# Nanobody edits at the surface of a DeoR family regulator

The binder, a nanobody, covered one face of the first helix of a Streptomyces DeoR family transcriptional regulator, together with nearby loops. All structures and binding effects described here were computed, and none was measured in a laboratory.

Target sequence: MTREERWRRLLDLLVERDGLEVEAAAEALGVSAATIRRDLDRLAEQQLLVRTRGGAVPHGVSYELPLRYRTS

Starting nanobody: QVQLVESGGGLVQTGDSLRLSCAASGRTSSITAMGWFRQAPGKERELVAAIILIIGHEYYADFAKGRFTISRDNAKNMLYLRMSSLKPEDTAVYYCAAMKNFRRLSGAENYDYWGQGTQVTVSS

Folding the sequences together gives this model.
Amino acid sequence: MTREERWRRLLDLLVERDGLEVEAAAEALGVSAATIRRDLDRLAEQQLLVRTRGGAVPHGVSYELPLRYRTS
Amino acid sequence: QVQLVESGGGLVQTGDSLRLSCAASGRTSSITAMGWFRQAPGKERELVAAIILIIGHEYYADFAKGRFTISRDNAKNMLYLRMSSLKPEDTAVYYCAAMKNFRRLSGAENYDYWGQGTQVTVSS
Repeated sequence: MTREERWRRLLDLLVERDGLEVEAAAEALGVSAATIRRDLDRLAEQQLLVRTRGGAVPHGVSYELPLRYRTS
Repeated sequence: QVQLVESGGGLVQTGDSLRLSCAASGRTSSITAMGWFRQAPGKERELVAAIILIIGHEYYADFAKGRFTISRDNAKNMLYLRMSSLKPEDTAVYYCAAMKNFRRLSGAENYDYWGQGTQVTVSS
């Protein structure tokens, strides 16, 4: 699996699932967690995603509602 | 700030080919994907094809597969759509669009920058 194909599959997972976790992506793609972490770091540098502690999320997706969304 | 300018539209016959061009200018380094949308009268804009710039992955709507080819010239900041085997149902205004933050390619709401559009009319 080329780096380009792996990155495409990571971006597909990211968008389909509104995020991804390193360990689940490593298992799904059959590569090491270290490889996934390096890939996610490079994709974040290219502004294709936002890193989280254990994975990544798309830009503009909230895993938790910020206080500004809760009420008026 | 990114500006997009389409060209190459026009009137053609069924079965003809046509190449659309989109010139991108401004702060284009912030763009993660570009695409072509089309809108026929009375319909919503729909994705025709898109490309994820850093990896070069091309995505096509089902109606475009096998007939249309998206391509990009990185040095010139140009996006192209080569359309072949054109049909009357391809008649629409074609728009170039660009996405800052990567999201689902088929969602028009995810694109931040749009051109003015270029009319393609395919006669029988």

Residues are numbered sequentially along each chain, without an antibody numbering scheme. Each trial made one edit to the baseline, the best design up to that point.

## CDR2 and CDR3 against the first helix

Trial 1 changed H to N at position 57 in CDR2, and predicted affinity rose sharply. Histidine had only rested against target R8. Asparagine kept that contact and hydrogen-bonded to the R8 backbone and target D12, which plausibly explained the gain.

The pose also shifted. Binder I54 reached target W7, and binder I55 gained contact with target L11 and a backbone hydrogen bond to R8. Binder F102 left L11, and binder R103 lost its bond to the target H59 backbone. N57 entered the baseline.

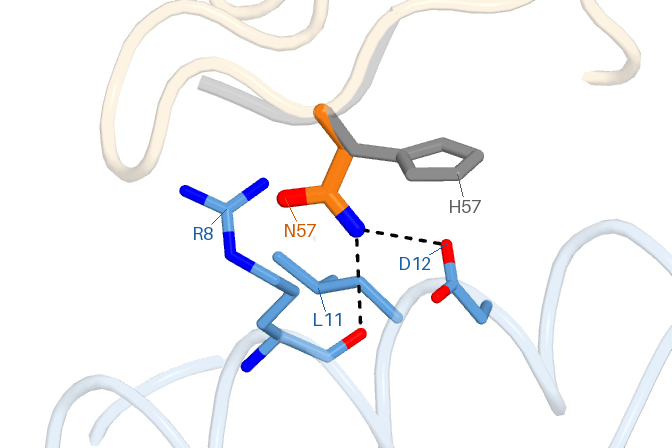
H to N at position 57 near target R8, L11 and D12, with the old binder laid onto the new pose, the old side chain gray, the new one orange and target residues blue. Only one of the repeated predictions is pictured each time, with dashes for its possible hydrogen bonds; only those that persist from model to model count as bonds in the text.

Trial 2 changed F to L at position 102 in CDR3, which, per the model, probably impaired recognition severely. Phenylalanine had lain against target L14, V15 and L48, while its backbone hydrogen-bonded to those of target Q47 and H59. The leucine variant could not be placed reliably, suggesting that a smaller aliphatic group filled this hydrophobic patch poorly.

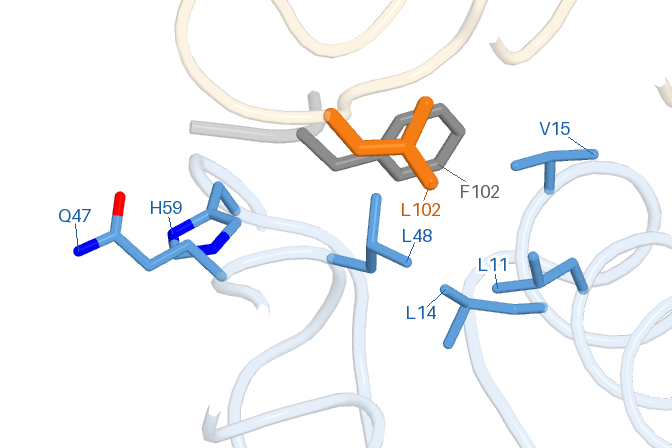
F to L at position 102, with target L14, V15, Q47, L48 and H59.

Trial 3 changed F to Y at position 102, and it would seem that this left predicted affinity far lower. No dependable pose emerged. Tyrosine kept the ring, so its added hydroxyl may have been too bulky or polar for the patch.

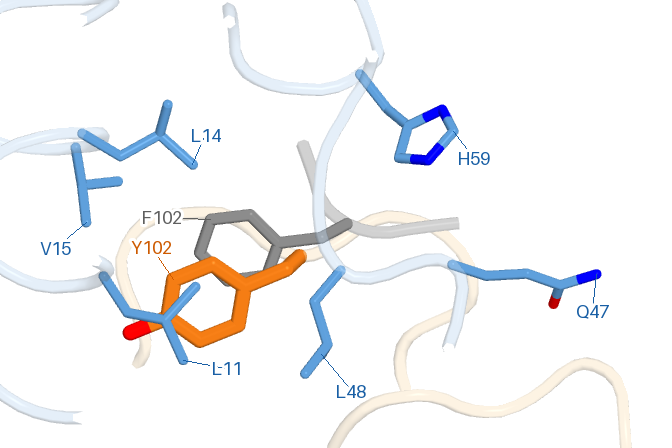
F to Y at position 102, with target L14, V15, Q47, L48 and H59.

Trial 4 changed I to T at position 55, and the computed binding outcome against the baseline was a large loss. Isoleucine had touched target W7, R8 and L11, with a backbone hydrogen bond to R8. Threonine, shorter and more polar, presumably covered that surface less well, and the binder's position became uncertain.

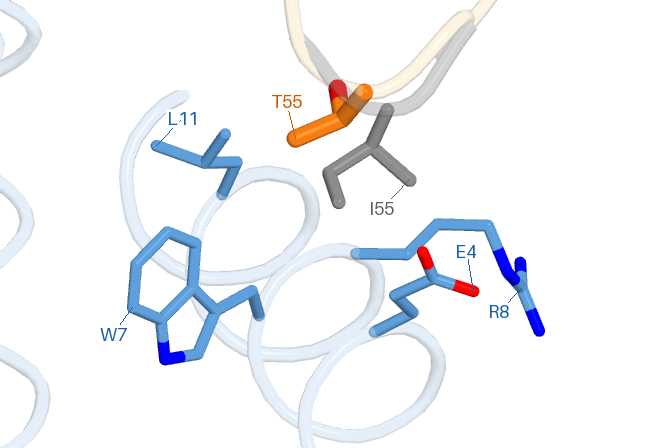
I to T at position 55, with target E4, W7, R8 and L11.

## Contacts around target H59, V15 and L11

Trial 5 changed N to Q at position 101, and predicted affinity stayed about level. Both residues touched target H59, so lengthening the neutral amide apparently added little. The baseline kept asparagine.

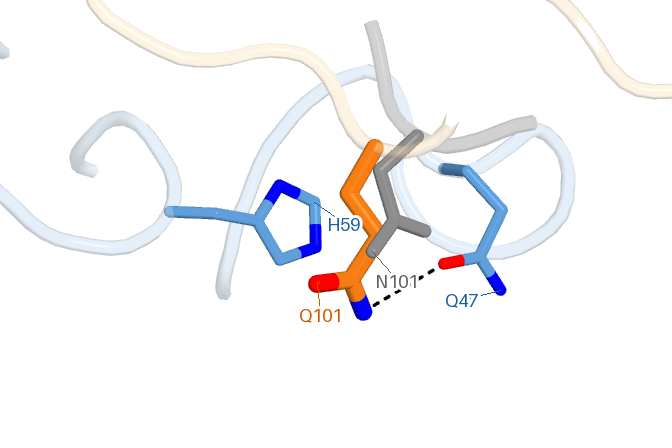
N to Q at position 101, with target Q47 and H59.

Trial 6 changed L to I at position 105, which the model suggested would greatly impair recognition. Leucine had contacted target V15, whereas the isoleucine variant had no trustworthy pose. The two are equal in size and similarly hydrophobic, so branching nearer the backbone may have disturbed the fit.

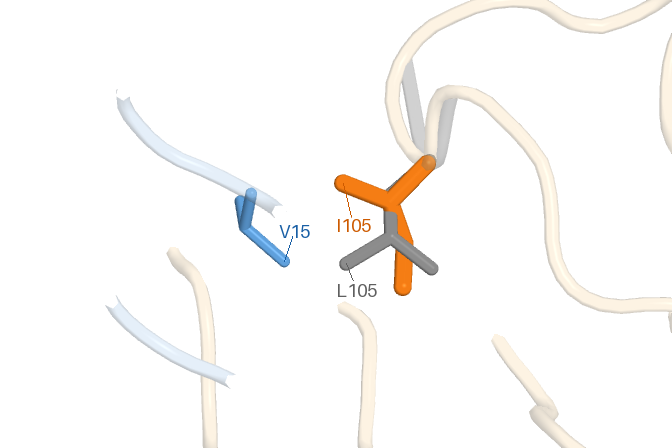
L to I at position 105 beside target V15, with the variant laid onto the earlier design's pose.

Trial 7 changed I to T at position 52 and appeared to leave modelled affinity much lower. Isoleucine had made a nonpolar contact with target L11, a poor partner for a hydroxyl. That mismatch may explain why the threonine variant found no convincing placement.

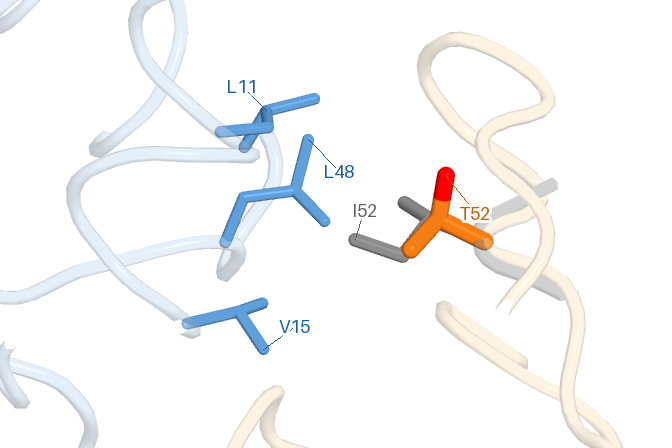
I to T at position 52 near target L11, V15 and L48, with the variant laid onto the earlier design's pose.

Trial 8 changed N to R at position 101, and the predicted binding outcome was a gain over the baseline. Arginine touched target H59 just as asparagine had, so the contacts did not explain the improvement. Since glutamine had made little difference, positive charge or still greater reach may have mattered. R101 was carried forward.

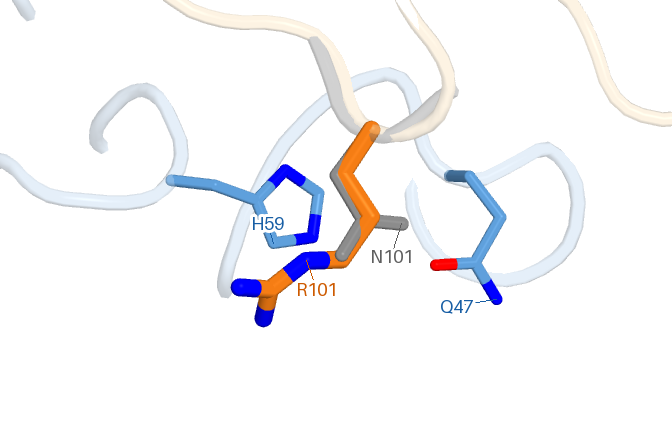
N to R at position 101, with target Q47 and H59.

## The CDR3 and CDR2 loops

Trial 9 revisited F to L at position 102, now beside R101, and predicted affinity dropped steeply. Phenylalanine had retained its hydrophobic contacts and backbone bonds, with a further backbone hydrogen bond to target H59. Leucine again gave no reliable pose, reinforcing the inference that the ring mattered.

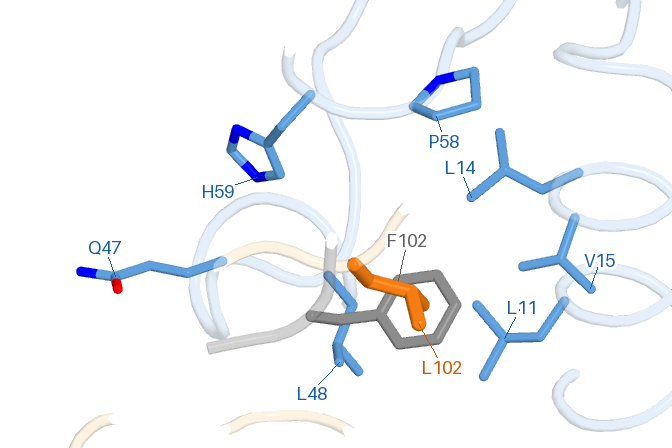
F to L at position 102, with target L14, V15, Q47, L48, P58 and H59.

Trial 10 changed G to P at position 56, which, according to the model, probably damaged recognition badly. Glycine had only grazed target R8, yet the proline variant could not be positioned with confidence. Proline restricts the backbone and may have distorted the loop between binder I55 and N57.

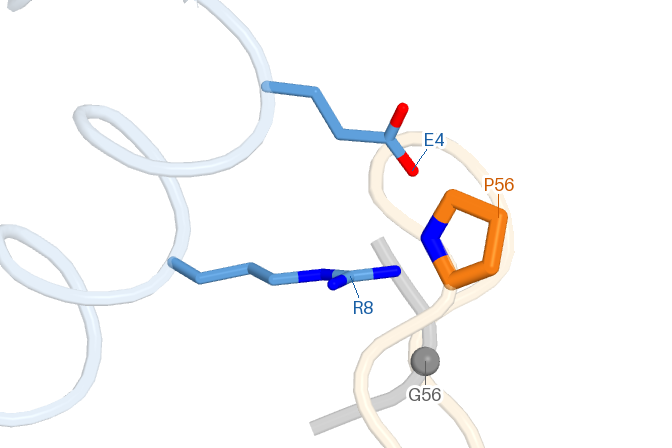
G to P at position 56, with target E4 and R8.

Trial 11 changed L to G at position 105, which seemed to leave computed affinity far lower. The contact with target V15 vanished, and glycine made no stable replacement. Binder R101 and R104 gained contacts with target Q47 and P58, respectively, but binder I54 lost target W7 and L48, and binder I55 lost target E4. Together with trial 6, this suggested that leucine's particular shape helped seat the binder.

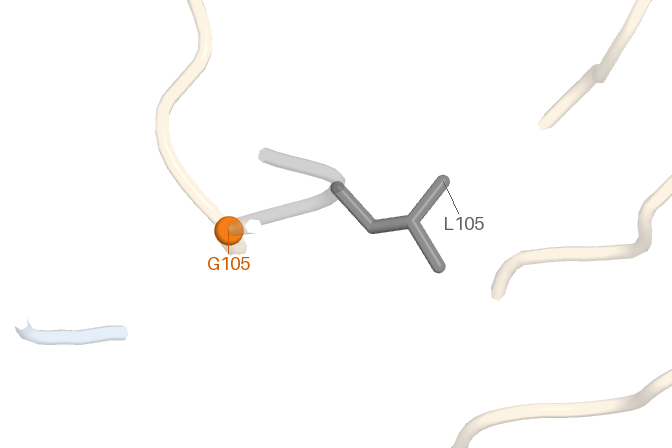
L to G at position 105, with the old binder laid onto the new pose and no target residue near enough to draw.

Trial 12 changed R to K at position 101, and the computed binding outcome relative to the baseline was a gain. Lysine kept the positive charge and the contact with target H59 while also reaching target Q47. Its slimmer tip may have fitted better between them. K101 joined the baseline.

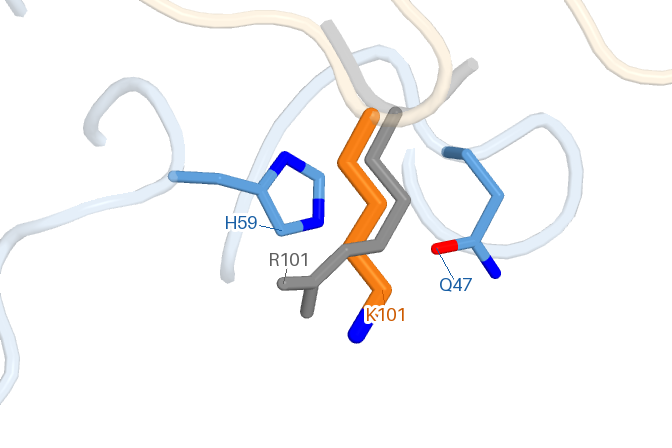
R to K at position 101, with target Q47 and H59.

## CDR2 and CDR1 near target D12 and L48

Trial 13 changed Y to S at binder position 59, and predicted affinity fell heavily. Tyrosine had hydrogen-bonded to target D12 while leaning on target V15. Serine retained a hydroxyl but was probably too short for either role, and the pose became unreliable.

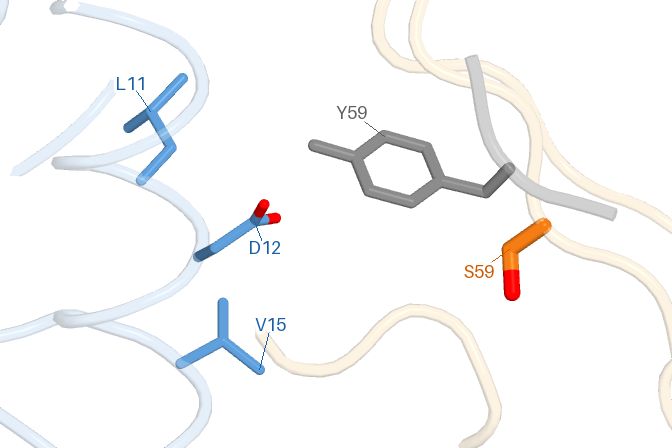
Y to S at position 59, with target L11, D12 and V15.

Trial 14 changed T to Q at position 32 in CDR1, which, per the model, probably weakened recognition greatly. Threonine had sat against target Q47 and L48. The glutamine variant had no credible pose, perhaps because the longer side chain crowded that spot.

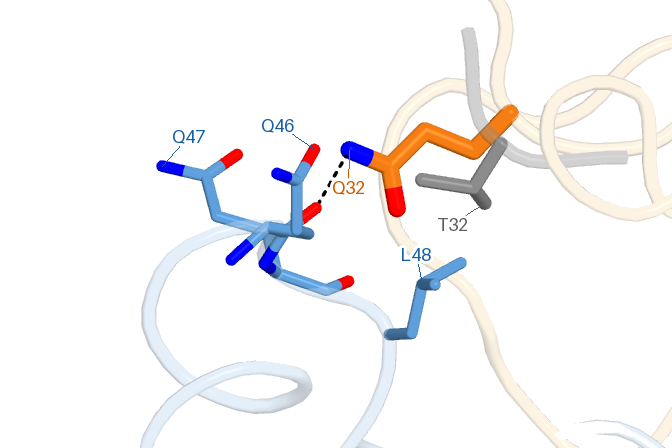
T to Q at position 32, with target Q46, Q47 and L48.

Trial 15 changed N to D at position 57, and it would seem that this left predicted affinity much lower. Asparagine had bonded to target D12 and the R8 backbone. Aspartate has nearly the same shape but lacks the amide donor and would likely repel D12. No dependable pose was found.

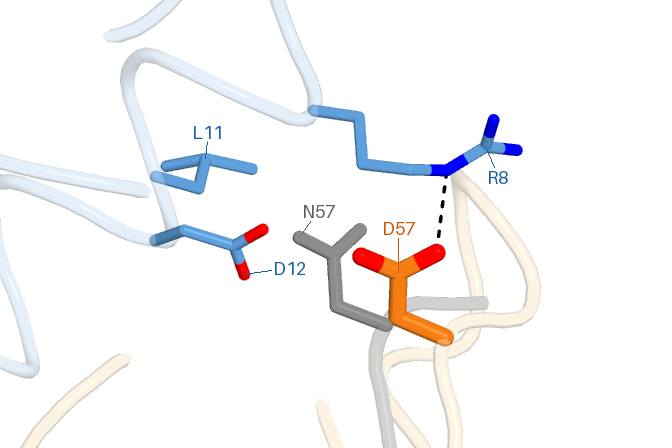
N to D at position 57, with target R8, L11 and D12.

Trial 16 changed I to T at position 54, and the modelled binding outcome was a large loss against the baseline. Isoleucine had contacted target W7 and L48, whereas threonine only brushed target Q46 and L48. Binder I55 also lost target E4. Reduced hydrophobic coverage was a plausible cause.

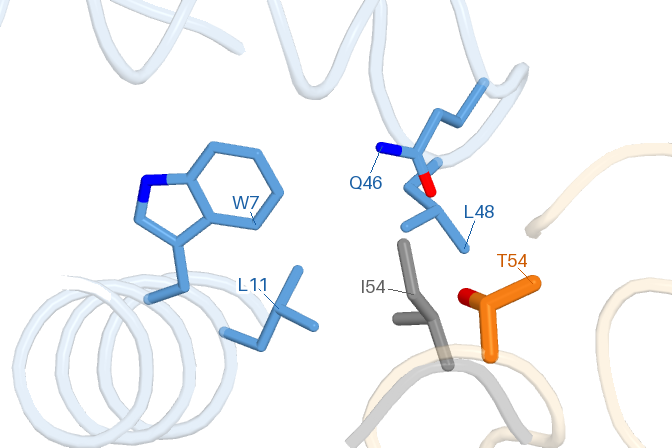
I to T at position 54, with target W7, L11, Q46 and L48.

## The whole interface

The best design came from trial 12 and carried two edits, H to N at position 57 and N to K at position 101. It was predicted to bind far better than the start, with a confidently modelled interface.

Final nanobody: QVQLVESGGGLVQTGDSLRLSCAASGRTSSITAMGWFRQAPGKERELVAAIILIIGNEYYADFAKGRFTISRDNAKNMLYLRMSSLKPEDTAVYYCAAMKKFRRLSGAENYDYWGQGTQVTVSS

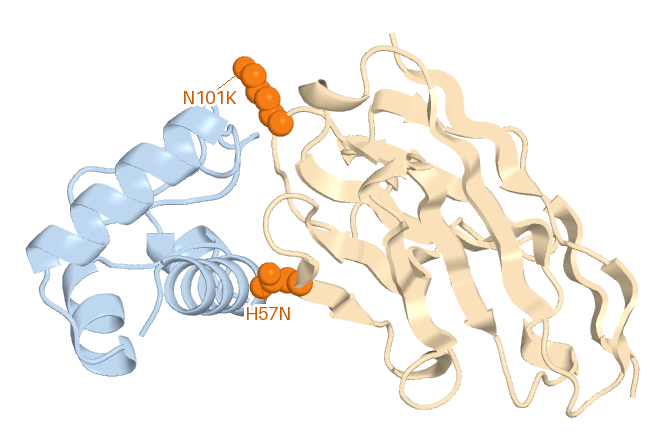
The final complex, with the target pale blue, the binder pale orange and the side chains changed at positions 57 and 101 as orange spheres.

The predictions favored close hydrophobic coverage of target W7, L11, L14, V15 and L48, supplied by binder isoleucines at 52, 54 and 55, phenylalanine at 102 and leucine at 105. At target D12, they favored neutral hydrogen-bond donors, namely asparagine at binder 57 and tyrosine at 59. Near target Q47 and H59, they favored a long, positive side chain at binder 101, preferably lysine. Compact T32 and flexible G56 were best retained. Binder R103 touched target H59 and binder R104 formed a salt bridge with target D18, but neither was tested.

The predictions argued against threonine in place of the isoleucines, an acid at 57, serine at 59, glutamine at 32, proline at 56 and glycine at 105. Even conservative replacements of F102 and L105 fared badly, suggesting that this surface required the specific side-chain shape as well as hydrophobicity.